# Reading an antibody interface with a FeoC domain protein

The target is a bacterial protein, Transcriptional regulator HTH-type FeoC domain-containing protein.

Target sequence: MILRDIADCLQQQQRMTGRELARQFQTSEDAIDAMIGVWMRKGRVRKVSAGGCSGSCCGQRSEIYYEWQPEGLIGFIQKN

Starting antibody Fv, numbered sequentially along each chain (H: heavy, L: light, no prefix for the target): VH: QVQLQESGPGLVKPSETLSLTCTVSGFSVRKADWHWVRQAPGKGLEWLGVIDRMTEKFYNTPFTSRLTISVDTSKNQFSLKLSSVTAADTAVYYCAREYSYPLQHWGQGTLVTVSS VL: EIVLTQSPDFQSVTPKEKVTITCRASQSVSRILHWYQQKPDQSPKLLIKHASTLESGIPSRFSGSGSGTDFTLTINSLEAEDAATYYCQQSVTLPRTFGQGTKLEIK

Predicted structure:
Amino acid sequence: MILRDIADCLQQQQRMTGRELARQFQTSEDAIDAMIGVWMRKGRVRKVSAGGCSGSCCGQRSEIYYEWQPEGLIGFIQKN
Amino acid sequence: QVQLQESGPGLVKPSETLSLTCTVSGFSVRKADWHWVRQAPGKGLEWLGVIDRMTEKFYNTPFTSRLTISVDTSKNQFSLKLSSVTAADTAVYYCAREYSYPLQHWGQGTLVTVSS
Amino acid sequence: EIVLTQSPDFQSVTPKEKVTITCRASQSVSRILHWYQQKPDQSPKLLIKHASTLESGIPSRFSGSGSGTDFTLTINSLEAEDAATYYCQQSVTLPRTFGQGTKLEIK
Repeated sequence: MILRDIADCLQQQQRMTGRELARQFQTSEDAIDAMIGVWMRKGRVRKVSAGGCSGSCCGQRSEIYYEWQPEGLIGFIQKN
Repeated sequence: QVQLQESGPGLVKPSETLSLTCTVSGFSVRKADWHWVRQAPGKGLEWLGVIDRMTEKFYNTPFTSRLTISVDTSKNQFSLKLSSVTAADTAVYYCAREYSYPLQHWGQGTLVTVSS
Repeated sequence: EIVLTQSPDFQSVTPKEKVTITCRASQSVSRILHWYQQKPDQSPKLLIKHASTLESGIPSRFSGSGSGTDFTLTINSLEAEDAATYYCQQSVTLPRTFGQGTKLEIK
């Protein structure tokens, strides 16, 4: 199951970009995000946006990172 | 070489629990992801759920309150229980193994009829 | 949930003709779409995996194409034994979903 393969990969690597996952599983970043949605709903993966440059140097897109959540679980509400 | 075979009662009374077992030959049940799919007479295929190789379970939305999928590694089997059945649960039930994402290996299917 | 819509629902075809069956997904499934053949009283049989890869033992008259949301199964010269119901199925996410099926009969 590709969903299990992605989870195993994130558990081993702890943190990967959507780009890195899309490359490894030979699919698009949008498909990766859709598939990881299952694991985010289960509290096993957290999605983090790490952003480009400020002001005048922008043209670089934000990277979407996915982080493995050991054992859970703790949901502090993030305002960001 | 991998073979799957469904077994269980062919007749179940309304409101009771449908219980099926899939016996796996030629492959360890611990090393793959295992699905249940059903087909009502004259109808299409309906995915019910999966238990993955780490024993994580996923059920199709209509079945989340009634369906249980489990594994017995000592017998190399996985099973389905569907509670509170009605005539709408009459179907051929298939077990299937996921390999490289398609459902490549299927059991023969077993008809379960829900009738008084 | 990703809905797969097949076309046509039913087709009566003459042997040796080319047959085309389509599957449209409600959102992108990349290339993670598979085709199954089901004959009466049999379990489904995998024909095409990953949009276009022919499963071992399947005749070369079967082919698949597509990516994203639009997919096609083609039978280039229909044989009598190809009378069956055909299903597409996505494995990109859960729940797994099947198309409603396309039934082919021989004229």

Every structure and binding outcome here comes from a computed prediction, and none from a measurement.

## CDR-L3 and the start of the target chain

Problem: What does L:V92->L do in CDR-L3?

Solution: Predicted affinity is higher, and this design becomes the parent sequence, the baseline for further mutations. Both side chains rest against the target's M35, while nearby L:L94 gains a contact with M1. The longer leucine may fit this nonpolar surface better.

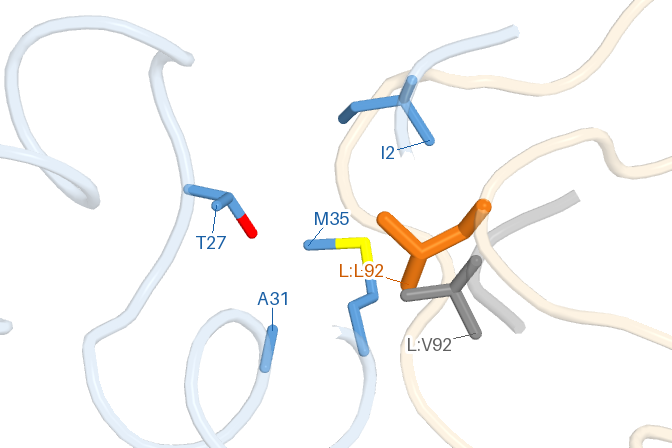
L:V92->L, with the old side chain in gray, the new one in orange, and target residues I2, T27, A31 and M35 in blue. Each close-up shows one of several predicted models, with close polar atoms joined by dashes; the description keeps to bonds found in a majority of the models.

Problem: How does the design fare with both H:D33->S and L:S91->K?

Solution: It ranks far lower, and neither mutation is kept. In the parent sequence, H:D33 of CDR-H1 lies against M1 and hydrogen-bonds to its backbone, while L:S91 only grazes I2. The variant cannot be placed reliably on the target. Losing the aspartate, crowding in a lysine, or both could be responsible.

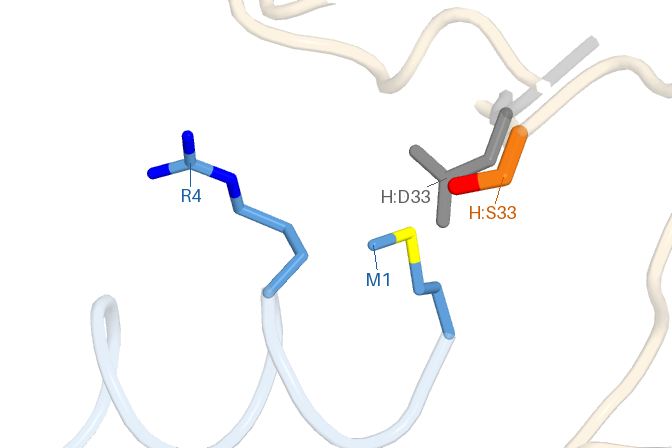
H:D33->S beside target residues M1 and R4.

Problem: What follows from L:R96->Y in CDR-L3?

Solution: The mutation is predicted to stabilize the complex and joins the parent sequence. Arginine only brushes M1, and tyrosine brushes M1 and I2. Meanwhile, H:Y101 loses its packing with M1 and I2 and its hydrogen bond to D5, so the contacts do not explain the gain. Removing a positive charge near the target's amino terminus may help.

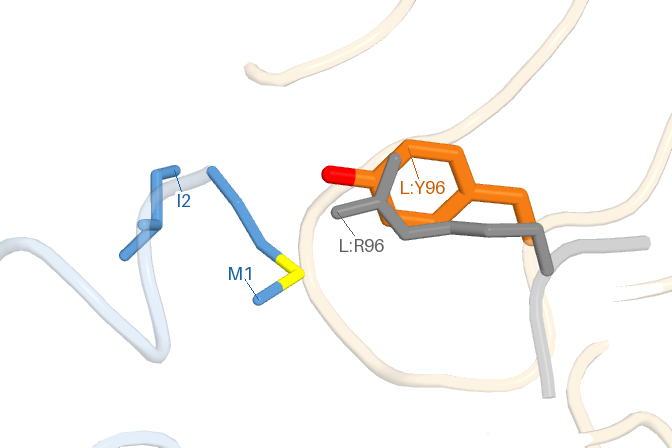
L:R96->Y near M1 and I2 of the target.

Problem: How does CDR-H3 respond to H:E98->L?

Solution: Predicted affinity is lower, so glutamate stays. Leucine still touches M1, but its side chain cannot make glutamate's hydrogen bond to the M1 backbone. H:D52 also loses contact with M1. Packing alone seems insufficient at this position.

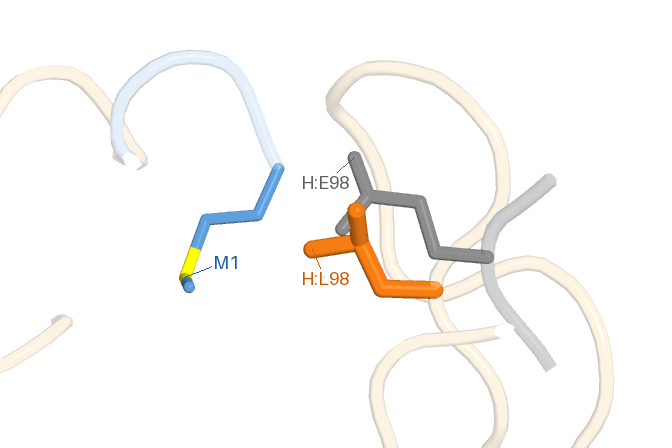
H:E98->L next to the target's M1.

## CDR-L1 and the T27 loop

Problem: What is the effect of L:S30->G?

Solution: The design ranks about the same, and the parent sequence stands. Serine touches and hydrogen-bonds to T27, in a target loop, whereas glycine makes no lasting contact. That bond apparently contributes little, perhaps because water can replace it.

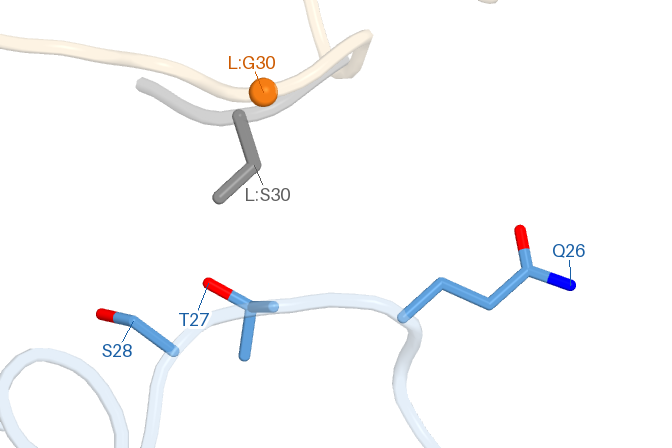
L:S30->G with target residues Q26, T27 and S28.

## CDR-H2, CDR-L3 and the target helices

Problem: What happens when H:M54->E is paired with L:T93->L?

Solution: The pair ranks higher, and both mutations enter the parent sequence. In CDR-H2, glutamate lies against R4 as methionine does, though it also comes near the like-charged D8. In CDR-L3, leucine turns a glancing touch on M35 into proper packing. A better nonpolar fit or an acid beside R4 could help, but neither mutation is tested alone.

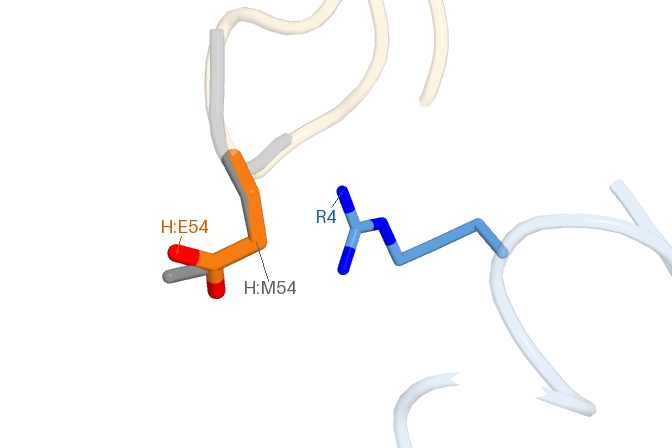
H:M54->E alongside the target's R4.

Problem: Where does H:F58->D, in CDR-H2, leave the design?

Solution: Predicted affinity is far lower, and phenylalanine is retained. Its ring nestles among M1, L3, V38, W39 and K42. Aspartate trades all that for a salt bridge to K42, and H:E98 loses its hydrogen bond to M1. New contacts elsewhere, including a backbone hydrogen bond from H:K57 to K42, do not compensate. This largely hydrophobic patch probably needs a broad nonpolar partner.

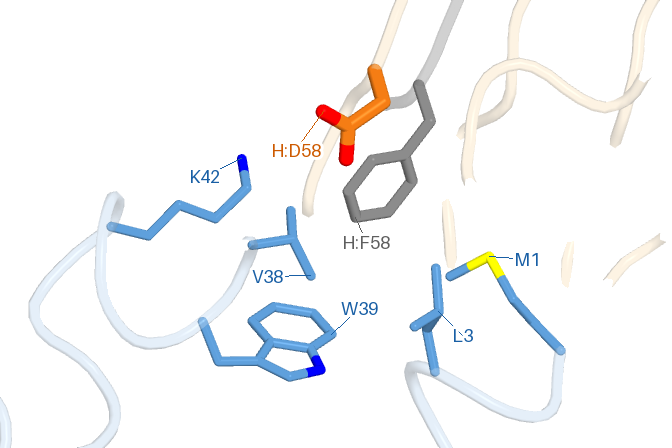
H:F58->D among target residues M1, L3, V38, W39 and K42.

Problem: What does L:S91->V do in CDR-L3?

Solution: It is predicted to destabilize the complex and is set aside. Serine and valine both merely skim I2, but their neighbors change: L:L92 moves from T27 to M35, and L:L94 loses M1. The branched side chain may be nudging the loop out of position.

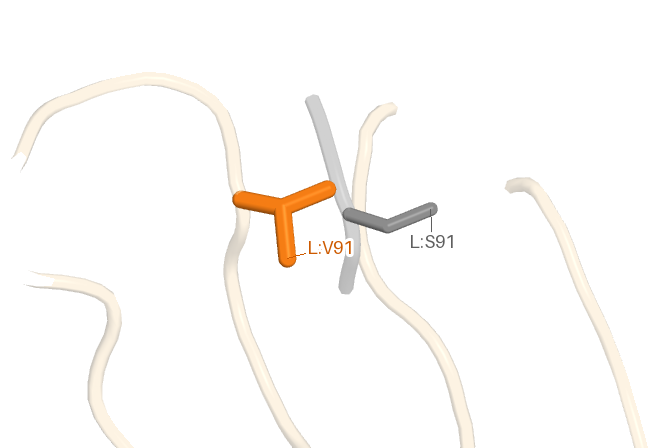
A close-up of L:S91->V.

Problem: How do H:E54->W and H:F58->D behave together?

Solution: The design ranks far lower and is dropped. The parent sequence has H:E54 against R4 and H:F58 on the hydrophobic patch, but the variant yields no dependable binding geometry to compare. H:F58->D causes a large loss by itself, so tryptophan evidently does not rescue it. Its own effect remains unknown.

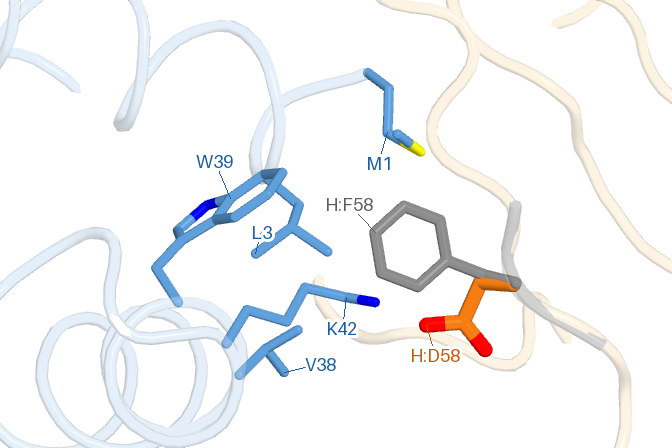
H:F58->D with target residues M1, L3, V38, W39 and K42, shown by laying the variant onto the parent sequence's pose.

## The M1 and T27 contacts

Problem: What comes of combining H:E98->D with L:S30->D?

Solution: Predicted affinity is essentially unchanged, and the parent sequence stays. Each aspartate preserves its predecessor's packing and hydrogen bonding, H:D98 with M1 and L:D30 with T27. Some packing disappears elsewhere (H:D52 with M1, H:E56 with K42, L:L92 with T27) at no evident net cost.

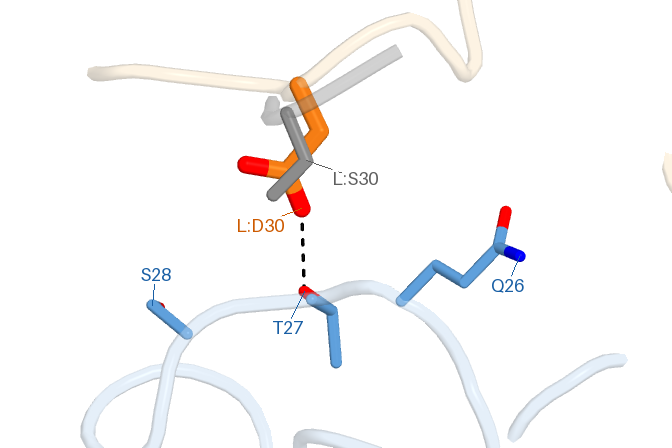
L:S30->D beside Q26, T27 and S28 of the target.

## The heavy chain from M1 to D8

Problem: What does H:R53->D do in CDR-H2?

Solution: It is predicted to destabilize the complex greatly, so arginine remains. H:R53 lies along the target's R4 and forms salt bridges with D5 and D8. The variant has no trustworthy modelled position, but an aspartate here would presumably replace that attraction with repulsion.

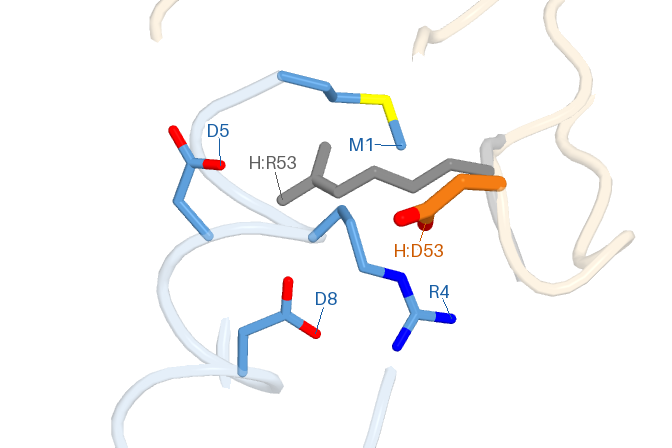
H:R53->D overlaid on the parent sequence's pose, with target residues M1, R4, D5 and D8.

Problem: And what about H:R53->W?

Solution: This design also ranks far lower and is discarded. Again, its placement on the target is uncertain. Tryptophan is large and uncharged, and cannot replace the salt bridges to D5 and D8. Together, the two substitutions suggest that arginine's positive charge matters, and that avoiding repulsion is not enough.

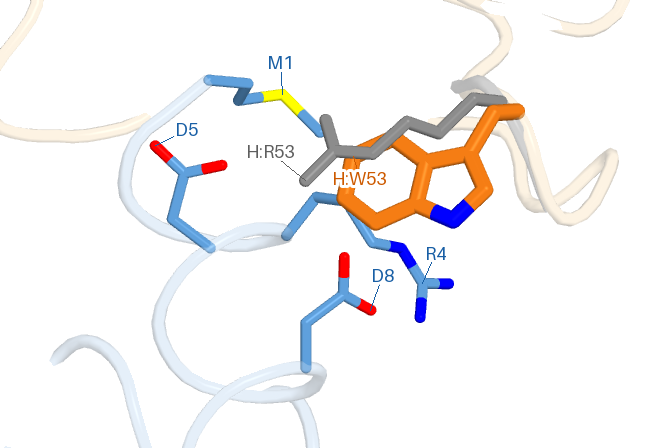
H:R53->W superimposed on the parent sequence's pose, near target residues M1, R4, D5 and D8.

Problem: How does the neighboring mutation H:D52->M fare?

Solution: Predicted affinity is much lower, and the parent sequence is unchanged. Aspartate contacts M1 and R4 and forms a salt bridge with the latter. No reliable arrangement emerges for the methionine variant, so the missing charge is a plausible cause, as is the extra length.

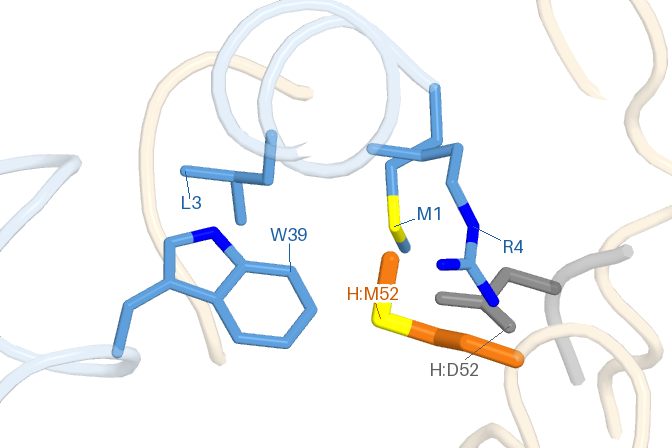
H:D52->M with target residues M1, L3, R4 and W39.

Problem: What happens with H:D52->P?

Solution: The design ranks far lower and is not carried forward. Proline still meets M1 and R4, but the salt bridge is gone. H:E54 loses R4, H:F58 loses L3 and L:S30 loses its packing with T27, although CDR-L3 gains contacts with A34 and M35. Proline's rigid backbone may add to the cost of removing the charge.

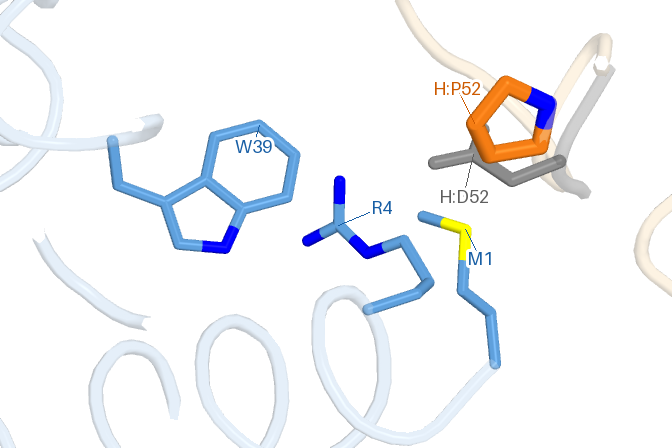
H:D52->P near the target's M1, R4 and W39.

Problem: What does H:E98->D do on its own?

Solution: The ranking holds about level, and the parent sequence keeps glutamate. The shorter acid retains both the packing with M1 and the hydrogen bond to its backbone. Given the leucine result, the carboxylate seems more important than the length of the side chain.

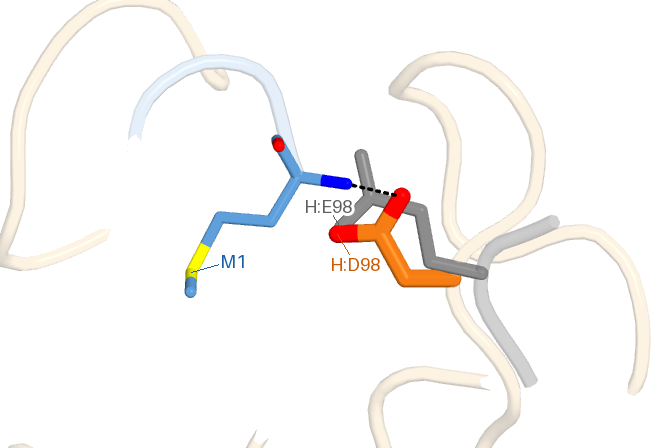
H:E98->D beside target residue M1.

Problem: How does the interface respond to H:D52->Y?

Solution: Predicted affinity is far lower, so aspartate stays. Tyrosine touches M1 and R4 without the salt bridge. H:D33 now pairs with R4 instead, but H:R53 loses its bridge to D5, H:E54 loses R4 and H:E56 loses W39. Three very different replacements at H:D52 all remove the negative charge, making that the likeliest shared cause.

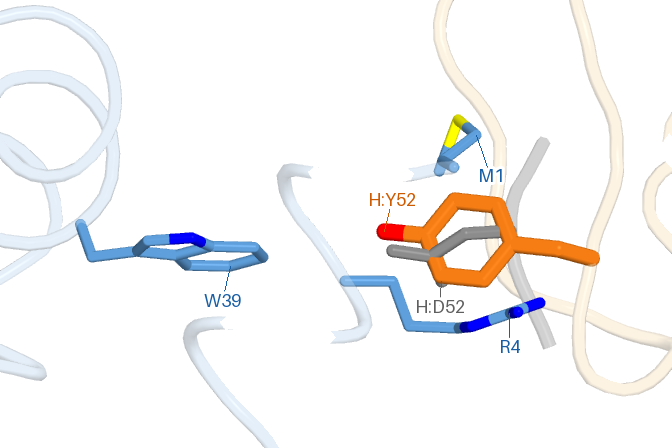
H:D52->Y with M1, R4 and W39 of the target.

## The whole interface

The best design carries L:V92->L, L:R96->Y, H:M54->E and L:T93->L. It ranks far higher than the start, and its interface is predicted with moderate confidence.

Final sequence: VH: QVQLQESGPGLVKPSETLSLTCTVSGFSVRKADWHWVRQAPGKGLEWLGVIDRETEKFYNTPFTSRLTISVDTSKNQFSLKLSSVTAADTAVYYCAREYSYPLQHWGQGTLVTVSS VL: EIVLTQSPDFQSVTPKEKVTITCRASQSVSRILHWYQQKPDQSPKLLIKHASTLESGIPSRFSGSGSGTDFTLTINSLEAEDAATYYCQQSLLLPYTFGQGTKLEIK

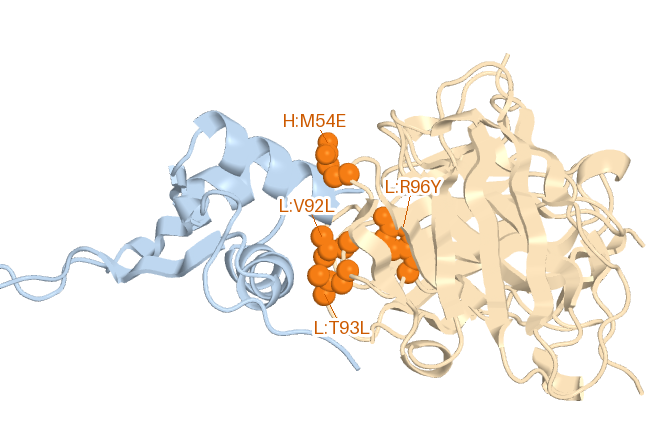
The final complex, with the target in pale blue, the binder in pale orange, and side chains that differ from the start as orange spheres.

The predictions favor a heavy chain that matches the charges at the start of the target: an acid at H:52 for R4, and arginine at H:53 for D5 and D8. They also favor a large nonpolar side chain at H:58, here phenylalanine, over the patch around V38 and W39. Either acid serves at H:98 to hydrogen-bond with the M1 backbone. H:D33 engages that backbone too, though its contribution is never isolated.

On the light chain, the predictions prefer leucine at L:92, tyrosine over arginine at L:96, and a small serine at L:91. Leucine at L:93, against M35, is supported only together with glutamate at H:54, while L:30 tolerates change. The changes to avoid are removing the charges at H:52, H:53 or H:98, adding bulk at L:91, and giving up the broad packing of H:F58 for a salt bridge.